The starting design was a 121-residue nanobody, seated against thioredoxin from Ligilactobacillus mainly by its CDR3 loop and the neighbouring framework face. Thioredoxins are small redox proteins with an active site built around a pair of cysteines. All the structures and outcomes described here were computed, and none came from an experiment.

Target sequence: MNSETFAHKTAQGLVLVDFYADWCGPCKLLAPVLKTLEQEFGEQIKFVKVDVQQDQDLAVANNVMSIPTMLLFVDGVAKEKLTGYKHLADMRQYLTSKLEQYS

Starting nanobody: EVQLVESGGGLVQAGGSLRLSCAASGRTSGIKKVGWFRQAPGKERTFVARIDWSDGSTYYADSVKGRFTISRDNAKNTVYLQMNSLKPEDTAIYYCAALRPLSPDQYAAYWGQGTQVTVSS

The predicted pose of the binder on its target:
Amino acid sequence: MNSETFAHKTAQGLVLVDFYADWCGPCKLLAPVLKTLEQEFGEQIKFVKVDVQQDQDLAVANNVMSIPTMLLFVDGVAKEKLTGYKHLADMRQYLTSKLEQYS
Amino acid sequence: EVQLVESGGGLVQAGGSLRLSCAASGRTSGIKKVGWFRQAPGKERTFVARIDWSDGSTYYADSVKGRFTISRDNAKNTVYLQMNSLKPEDTAIYYCAALRPLSPDQYAAYWGQGTQVTVSS
Repeated sequence: MNSETFAHKTAQGLVLVDFYADWCGPCKLLAPVLKTLEQEFGEQIKFVKVDVQQDQDLAVANNVMSIPTMLLFVDGVAKEKLTGYKHLADMRQYLTSKLEQYS
Repeated sequence: EVQLVESGGGLVQAGGSLRLSCAASGRTSGIKKVGWFRQAPGKERTFVARIDWSDGSTYYADSVKGRFTISRDNAKNTVYLQMNSLKPEDTAIYYCAALRPLSPDQYAAYWGQGTQVTVSS
């Protein structure tokens, strides 16, 4: 995914971006959590994944120095950053709160 | 603070061999996973091979299986990619990447600057 495509995917609304690598243990644990959340919130929040092995420039441009890292974009602007694995219940509460805050 | 430096790239005729090196410096004792990736002109960067320090397991992209071998020298903090039977489609910038656990939940990621491999027909 190039920077132009990334900007397009994050330009509007709430977008949760997961910076990951498939050989990263905690990233693998986060993947099913995000799949479940996409099923629950996918109509209100767009879910985007960035493989930092393929898209190193995107990771650097967004100051992602560790993985997994999630960025919450609001209308094209990165407003929030979550570093490391997060449990499903914590993420559900977080996304519910952010929908109230930014919608 | 880990620095990765690739070397060993160059020009080689099809059917030839090259050995790439990825030398790590800085806080290297915590590095747990090292991999090689490549980016051909006009294409996305793709996985080539990786090695896990914890169990020594190796993984290869299908396009390089049987031709490339990833290995390590822990005394030198260096990972090697032996590339045999090279083809023009192997032409790319080859990047080394490493992961270092910061906690059970979070890994630091590091990248080298890349080394050019050109395979002429």

Residues are numbered sequentially along each chain, not by an antibody scheme. The binder's Lys33, Phe37, Arg50 and Leu99 gathered around the target's Trp23, and Lys33 also hydrogen-bonded to its backbone. In CDR3, the binder's Asp105, Tyr107 and Ala109 made main-chain hydrogen bonds with the target's Tyr85, Ile67 and Met65, respectively. From the framework, Arg45 reached the target's Gln54 and Gln56, while Trp111 rested against its Val52 and Gln56. Each candidate was made from the best design so far, called the template, and was compared with it.

The first candidate carried Q106K in CDR3. The binder's Gln106 had hydrogen-bonded to the target's Ser66 and lain against both Ser66 and Gly84. The mutation was predicted to make the nanobody bind worse. Lys106 kept the contact with Gly84 but left Ser66, instead touching and hydrogen-bonding to the target's Thr83. A neutral amide, able to both donate and accept hydrogen bonds, probably suited this spot better than a long, charged side chain. The starting design remained the template.

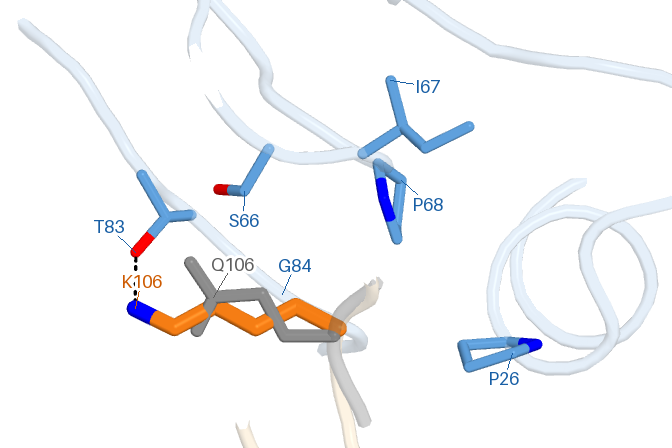
Q106K near the target's Ser66, Thr83 and Gly84, with the old side chain in gray, the new one in orange and target residues in blue. These views use one predicted model apiece and draw its polar contacts as dashes; the text goes by what most predictions agree on, which may be fewer bonds.

Y107L changed the next residue along. The binder's Tyr107 had leaned on the target's Cys24 and Pro26 while its main chain bonded to Ile67. After Y107L, the binder was expected to bind more loosely. The variant could not be placed on the target with confidence, so no contacts were available to explain the result. Leucine is greasy and lacks tyrosine's polar tip, but whether that mattered was uncertain. The mutation was not kept.

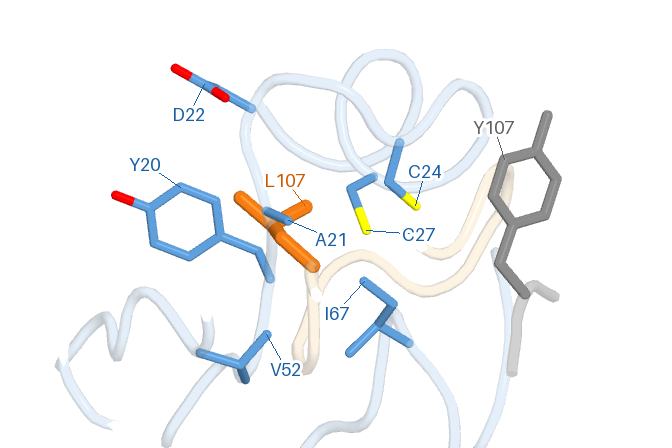
Y107L, laid onto the earlier design's pose, with the target's Asp22, Cys24, Cys27 and Ile67 among the residues drawn.

A97I enlarged a residue at the base of CDR3, where the binder's Ala97 had only grazed the target's Trp23. Predicted binding after A97I was much stronger. Ile97 settled against the target's Gln53, and the binder's Trp111 gained a hydrogen bond to the backbone of the target's Val52. Some contacts disappeared: the bond from Lys33 and the packing of Phe37, both with Trp23, and the packing of Gln106 against the target's Ser66. The larger hydrophobic side chain probably filled space that alanine had left empty, which outweighed those losses. This candidate became the template.

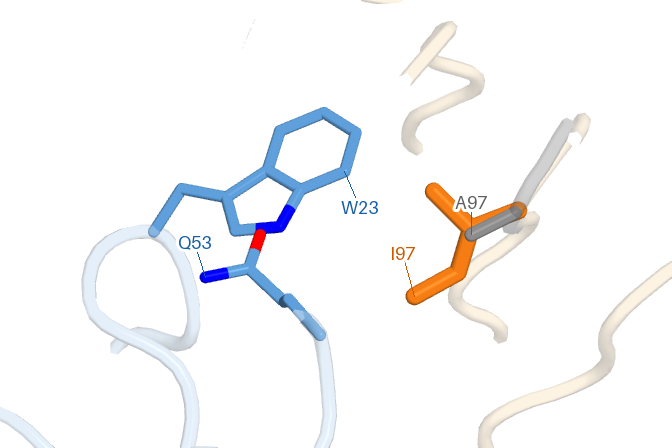
A97I beside the target's Trp23 and Gln53.

L99V shortened a CDR3 side chain that, in the template, lay against the target's Trp23. With L99V in place, modelled binding was far weaker than for the template. Val99 still touched Trp23, and the binder's Lys33 even recovered its bond to that residue's backbone, so the contacts alone did not explain the drop. Valine is shorter than leucine and branches closer to the main chain, and it may have fitted the indole ring less snugly. Leu99 stayed.

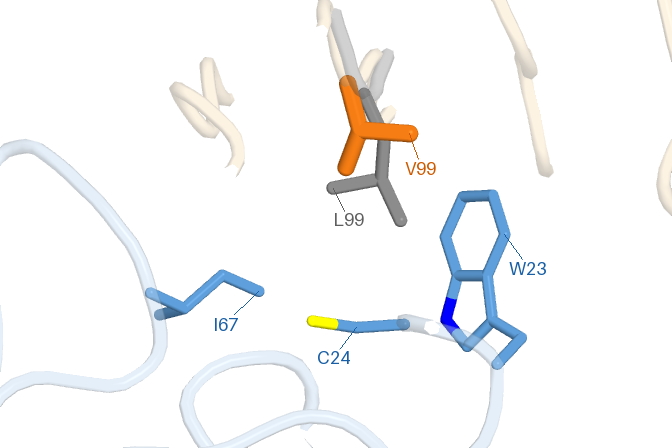
L99V with the target's Trp23, Cys24 and Ile67.

L102F put an aromatic ring in CDR3, where the binder's Leu102 had made only slight contact with the target's Ser66. The prediction was that L102F left the binder less potent at binding than the template. Phe102 did press more fully against Ser66, but the added contact brought no benefit. A small, polar serine offers little to a large hydrophobic ring, and the rigid ring may have been awkward to accommodate. The template was unchanged.

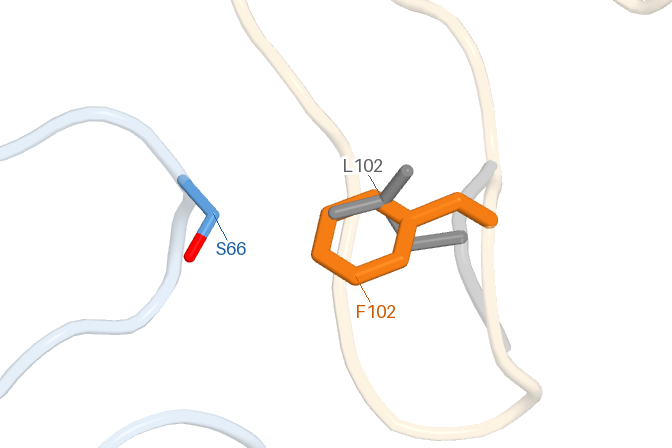
L102F next to the target's Ser66.

G35T added a side chain at the end of CDR1, where the binder's Gly35 had just brushed the target's Trp23. The G35T variant showed sharply reduced binding in the prediction. Thr35 made only marginal contact with Trp23 and Gln53, which did little to account for so large an effect. Glycine takes up almost no room, so one possibility is that a branched side chain crowded the binder residues arranged around the tryptophan. Glycine was retained.

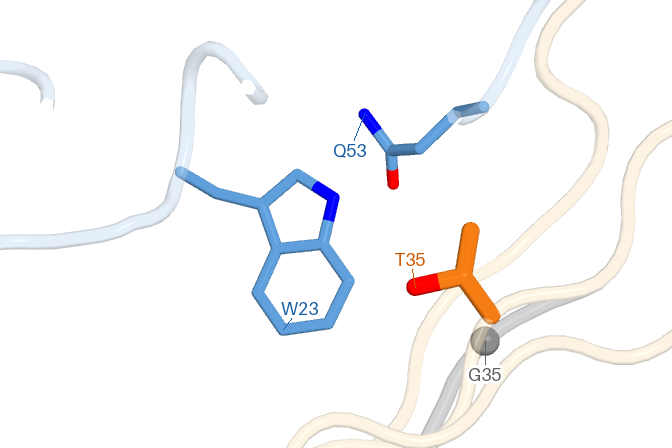
G35T near the target's Trp23 and Gln53.

R50L replaced a charged CDR2 residue with a hydrophobic one. The binder's Arg50 had lain along the target's Trp23. This mutation was computed to make the nanobody bind far worse. No reliable placement emerged for the variant, so any explanation had to come from the template. Arginine's flat, positive head can stack on an aromatic ring, and here it was also near the target's acidic Asp22. Leucine could offer neither that reach nor that charge, which may have been the cost. Arg50 was left in place.

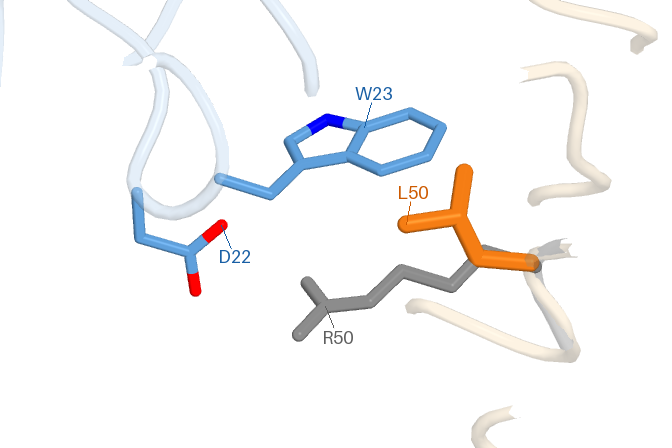
R50L, overlaid on the earlier design's pose, with the target's Asp22 and Trp23.

Y107I returned to the binder's Tyr107, which still touched the target's Cys24 and Pro26 and shared a main-chain bond with Ile67. After Y107I, the binder was predicted to hold on much more loosely. Ile107 preserved all of those contacts. Elsewhere, the binder's Phe37 and Ile97 gained packing against the target's Trp23, as did Gln106 against Ser66. The contacts therefore gave no reason for the loss, although the leucine and isoleucine results together suggested that a purely aliphatic side chain did not suit this position. The candidate was set aside.

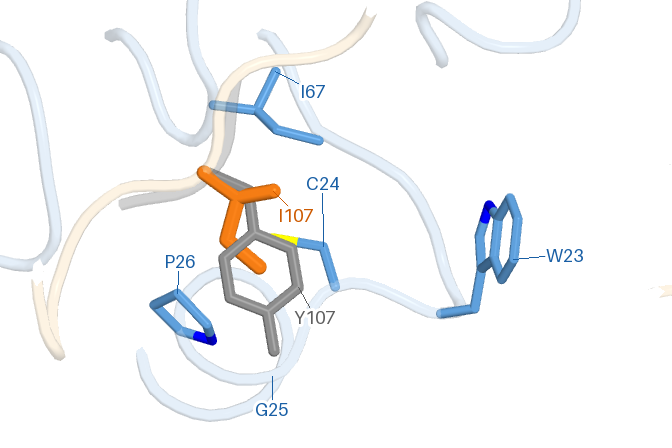
Y107I among the target's Trp23, Cys24, Gly25, Pro26 and Ile67.

Y107E put an acidic residue in place of the same tyrosine, with its contacts to the target's Cys24, Pro26 and Ile67. Computed binding after Y107E was stronger. Glu107 kept those contacts and added a hydrogen bond to the backbone of the target's Gly25, while the binder's Lys33 regained its bond to Trp23. Gly25 and Pro26 sit at the start of a helix, where exposed backbone NH groups and a partial positive charge tend to welcome a carboxylate. Glutamate probably capped that helix end while its methylene groups maintained the packing. The template now carried A97I+Y107E.

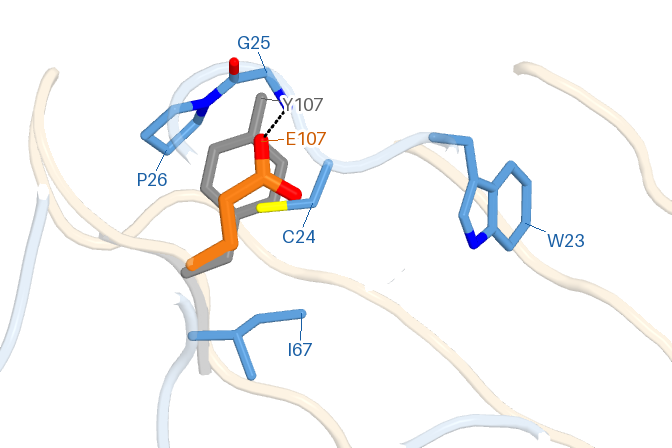
Y107E with the target's Cys24, Gly25, Pro26 and Ile67.

E107H exchanged that glutamate for histidine. The binder's Glu107 had touched the target's Cys24 and Pro26 and bonded to the backbones of Gly25 and Ile67. With E107H in place, binding was expected to be far weaker than for the template. His107 held on to everything except the bond to Gly25. This supported the idea that the helix end favored a negatively charged acceptor, and that simply occupying the space was not enough. Glu107 was kept.

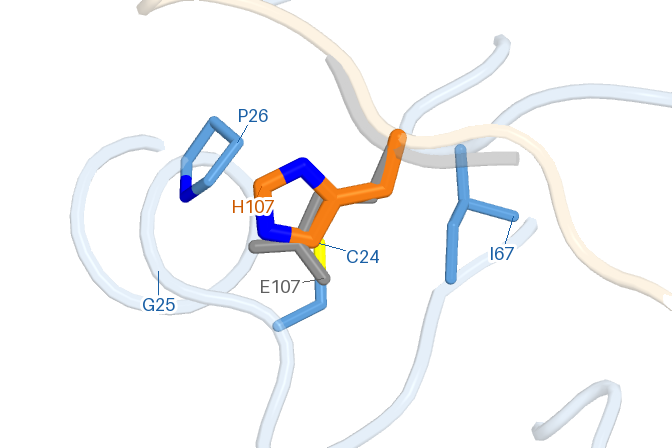
E107H against the target's Cys24, Gly25, Pro26 and Ile67.

L99W introduced a much larger side chain at the binder's Leu99, which in this template contacted the target's Trp23 and Cys24. According to the prediction, L99W rendered the binder far less potent at binding. Trp99 reached the target's Ala21, Trp23 and Ile67, and the binder's Phe37 and Asp105 gained packing against the target's Trp23 and Gly84, respectively. However, three polar links vanished: the salt bridge from the binder's Arg50 to Asp22, the bond from Glu107 to Gly25, and the bond from Trp111 to Val52. The bulky ring probably pushed the interface out of alignment. Since valine had also fared badly, the site seemed to need leucine's size and shape, and Leu99 stayed.

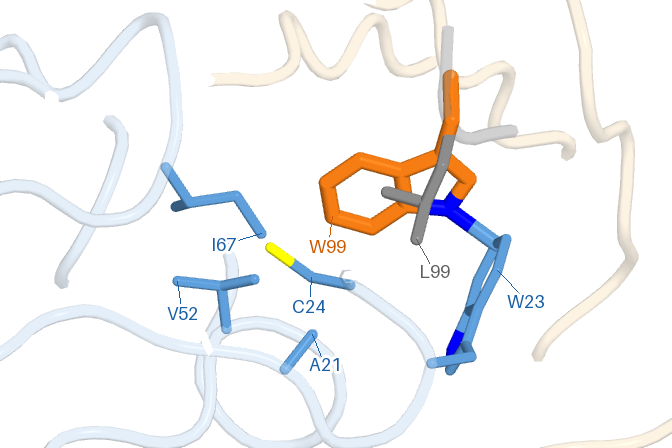
L99W surrounded by the target's Ala21, Trp23, Cys24, Val52 and Ile67.

V34N made a CDR1 residue polar. The binder's Val34 had been at the very edge of contact with the target's Trp23. The V34N variant showed essentially unchanged binding in the model. Asn34 was just as peripheral, and its side chain probably had little to do with the target. This position usually points into a nanobody's core, so the result should not be read as reassurance about folding. The mutation was not carried forward.

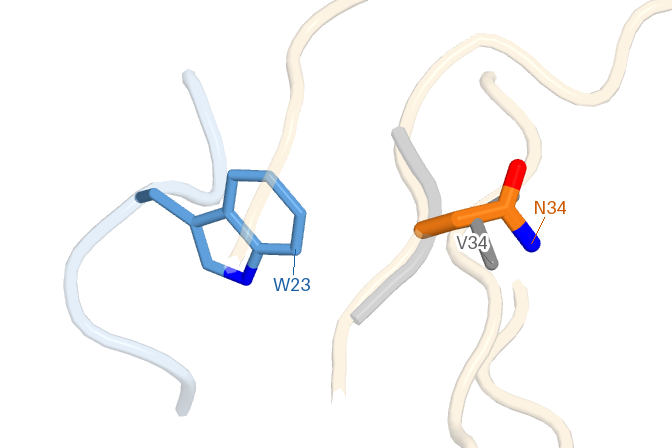
V34N near the target's Trp23.

L102R brought a positive charge to the binder's Leu102, which still only skimmed the target's Ser66. The nanobody was predicted to bind no differently with this mutation. Arg102 likewise stayed at the fringe of Ser66 and found no new partner. A flexible arginine could presumably turn toward solvent, whereas the earlier phenylalanine had lain against the serine. The template kept its leucine.

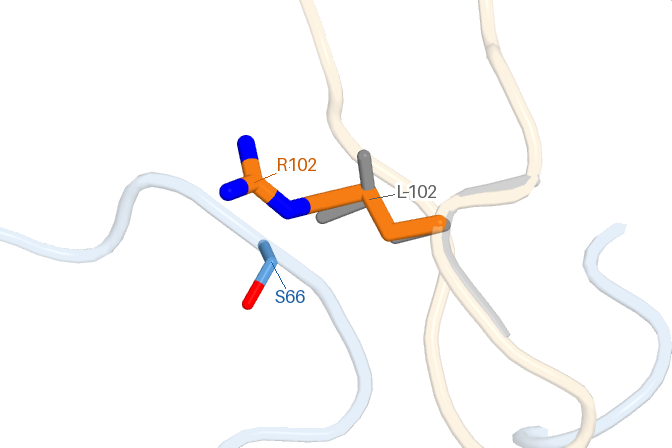
L102R beside the target's Ser66.

E107S shrank the binder's Glu107, whose side chain had lain against the target's Cys24 and Pro26 and bonded to Gly25. After E107S, modelled binding was looser. Ser107 retained only the main-chain bond with the target's Ile67, and was apparently too short to reach the helix end. Its penalty was nevertheless milder than histidine's, despite having fewer contacts, which hinted that ill-suited bulk cost more here than an empty space. Glutamate again remained.

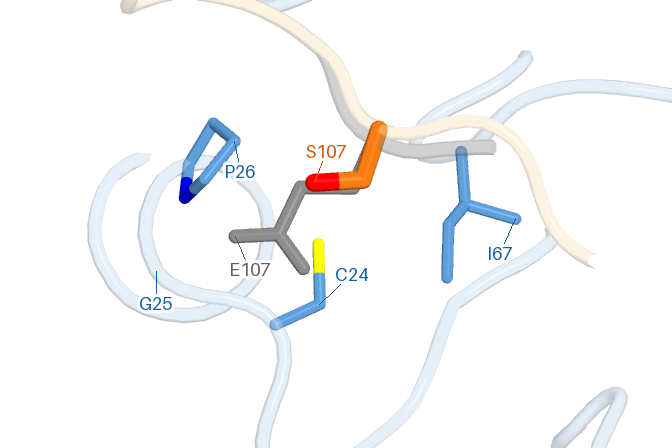
E107S with the target's Cys24, Gly25, Pro26 and Ile67.

P104S removed a proline from CDR3, where the binder's Pro104 had made only glancing contact with the target's Pro26. Predicted binding after P104S was about the same. Ser104 remained equally marginal, which suggested that neither the ring's surface nor its restraint on the loop contributed much. The template stood as it was.

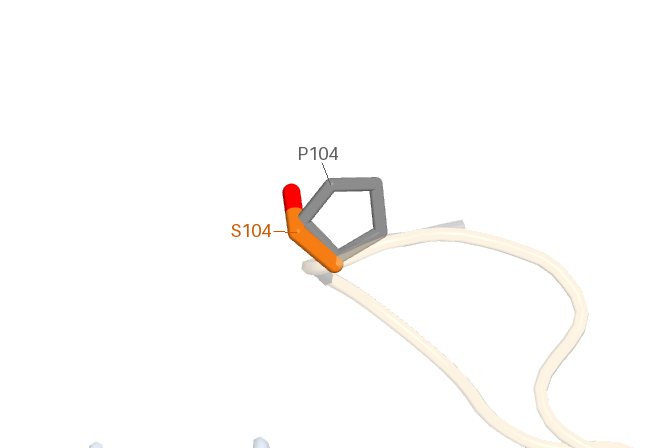
P104S, with no target residue near enough to be drawn.

A109P placed a proline further along CDR3. The binder's Ala109 had formed a main-chain hydrogen bond with the target's Met65. With A109P in place, binding was computed to be stronger than for the template. The bond to Met65 was gone, as might be expected for a residue with no backbone NH, but Pro109 nestled against the target's Val52, Ser66 and Ile67. The binder's Gln106 also recovered its packing against Ser66, while Arg45 lost its packing against the target's Gln56. The ring probably filled a partly hydrophobic hollow and may have stiffened the loop, more than repaying the lost bond. The template became A97I+Y107E+A109P.

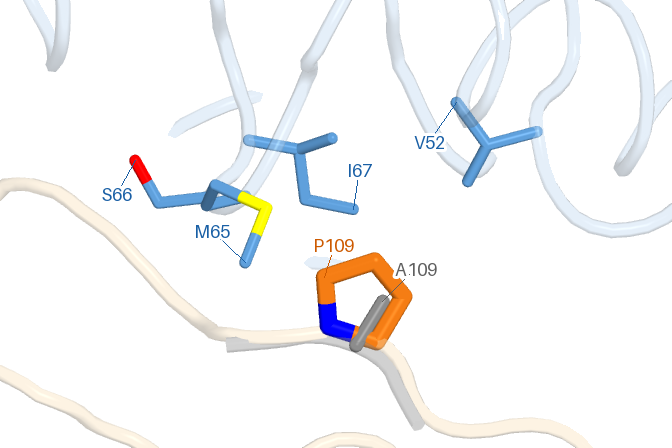
A109P among the target's Val52, Met65, Ser66 and Ile67.

P104A tried a small nonpolar residue at the binder's Pro104, still on the outskirts of the target's Pro26. The prediction left the P104A binder about as potent at binding as the template. Ala104 hardly met the target either, consistent with the serine result and with a tolerant position outside the main interface. The mutation was not adopted.

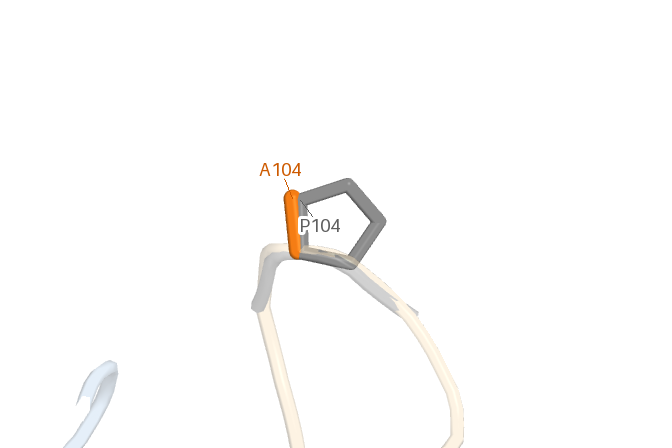
P104A, shown without target residues because none lay close enough.

The best design overall was A97I+Y107E+A109P. It was predicted to bind far better than the starting nanobody, and its interface was modelled with confidence.

Final nanobody: EVQLVESGGGLVQAGGSLRLSCAASGRTSGIKKVGWFRQAPGKERTFVARIDWSDGSTYYADSVKGRFTISRDNAKNTVYLQMNSLKPEDTAIYYCIALRPLSPDQEAPYWGQGTQVTVSS

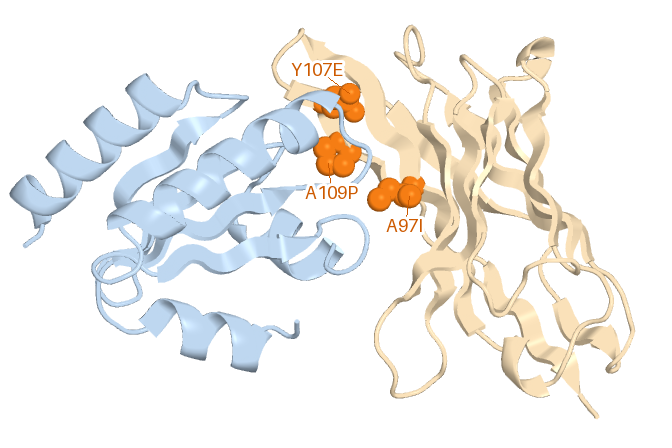
The whole final complex, with the target in pale blue, the binder in pale orange and the side chains that differ from the start as orange spheres.

On this target, the predictions favored a close fit around Trp23. That meant a leucine at binder position 99, an arginine at 50 that also formed a salt bridge with the target's Asp22, and glycine retained at 35. They favored a larger aliphatic side chain, isoleucine, at 97 against the target's Gln53, and proline at 109 against its Val52, Ser66 and Ile67. At 106, glutamine bonded to the target's Ser66 was preferred over lysine. At 107, beside the start of the target's helix, glutamate was the best residue tried. Its bond to Gly25 did not appear in the final model, however, so helix capping remained a plausible explanation and no more.

The binder's Lys33, Phe37, Glu44, Arg45, Asp105 and Trp111 also supported the final interface but were never varied. Positions 34 and 104 tolerated the changes tried, and 102 tolerated arginine, all without predicted gain. The predictions argued against shrinking or enlarging Leu99, adding bulk at 35, replacing Arg50 with a hydrophobic residue, putting an aromatic ring at 102, and using aliphatic residues, histidine or serine at 107. Extra contacts alone were a poor guide, and the favored side chains were those whose shape and polarity matched their patch of the target.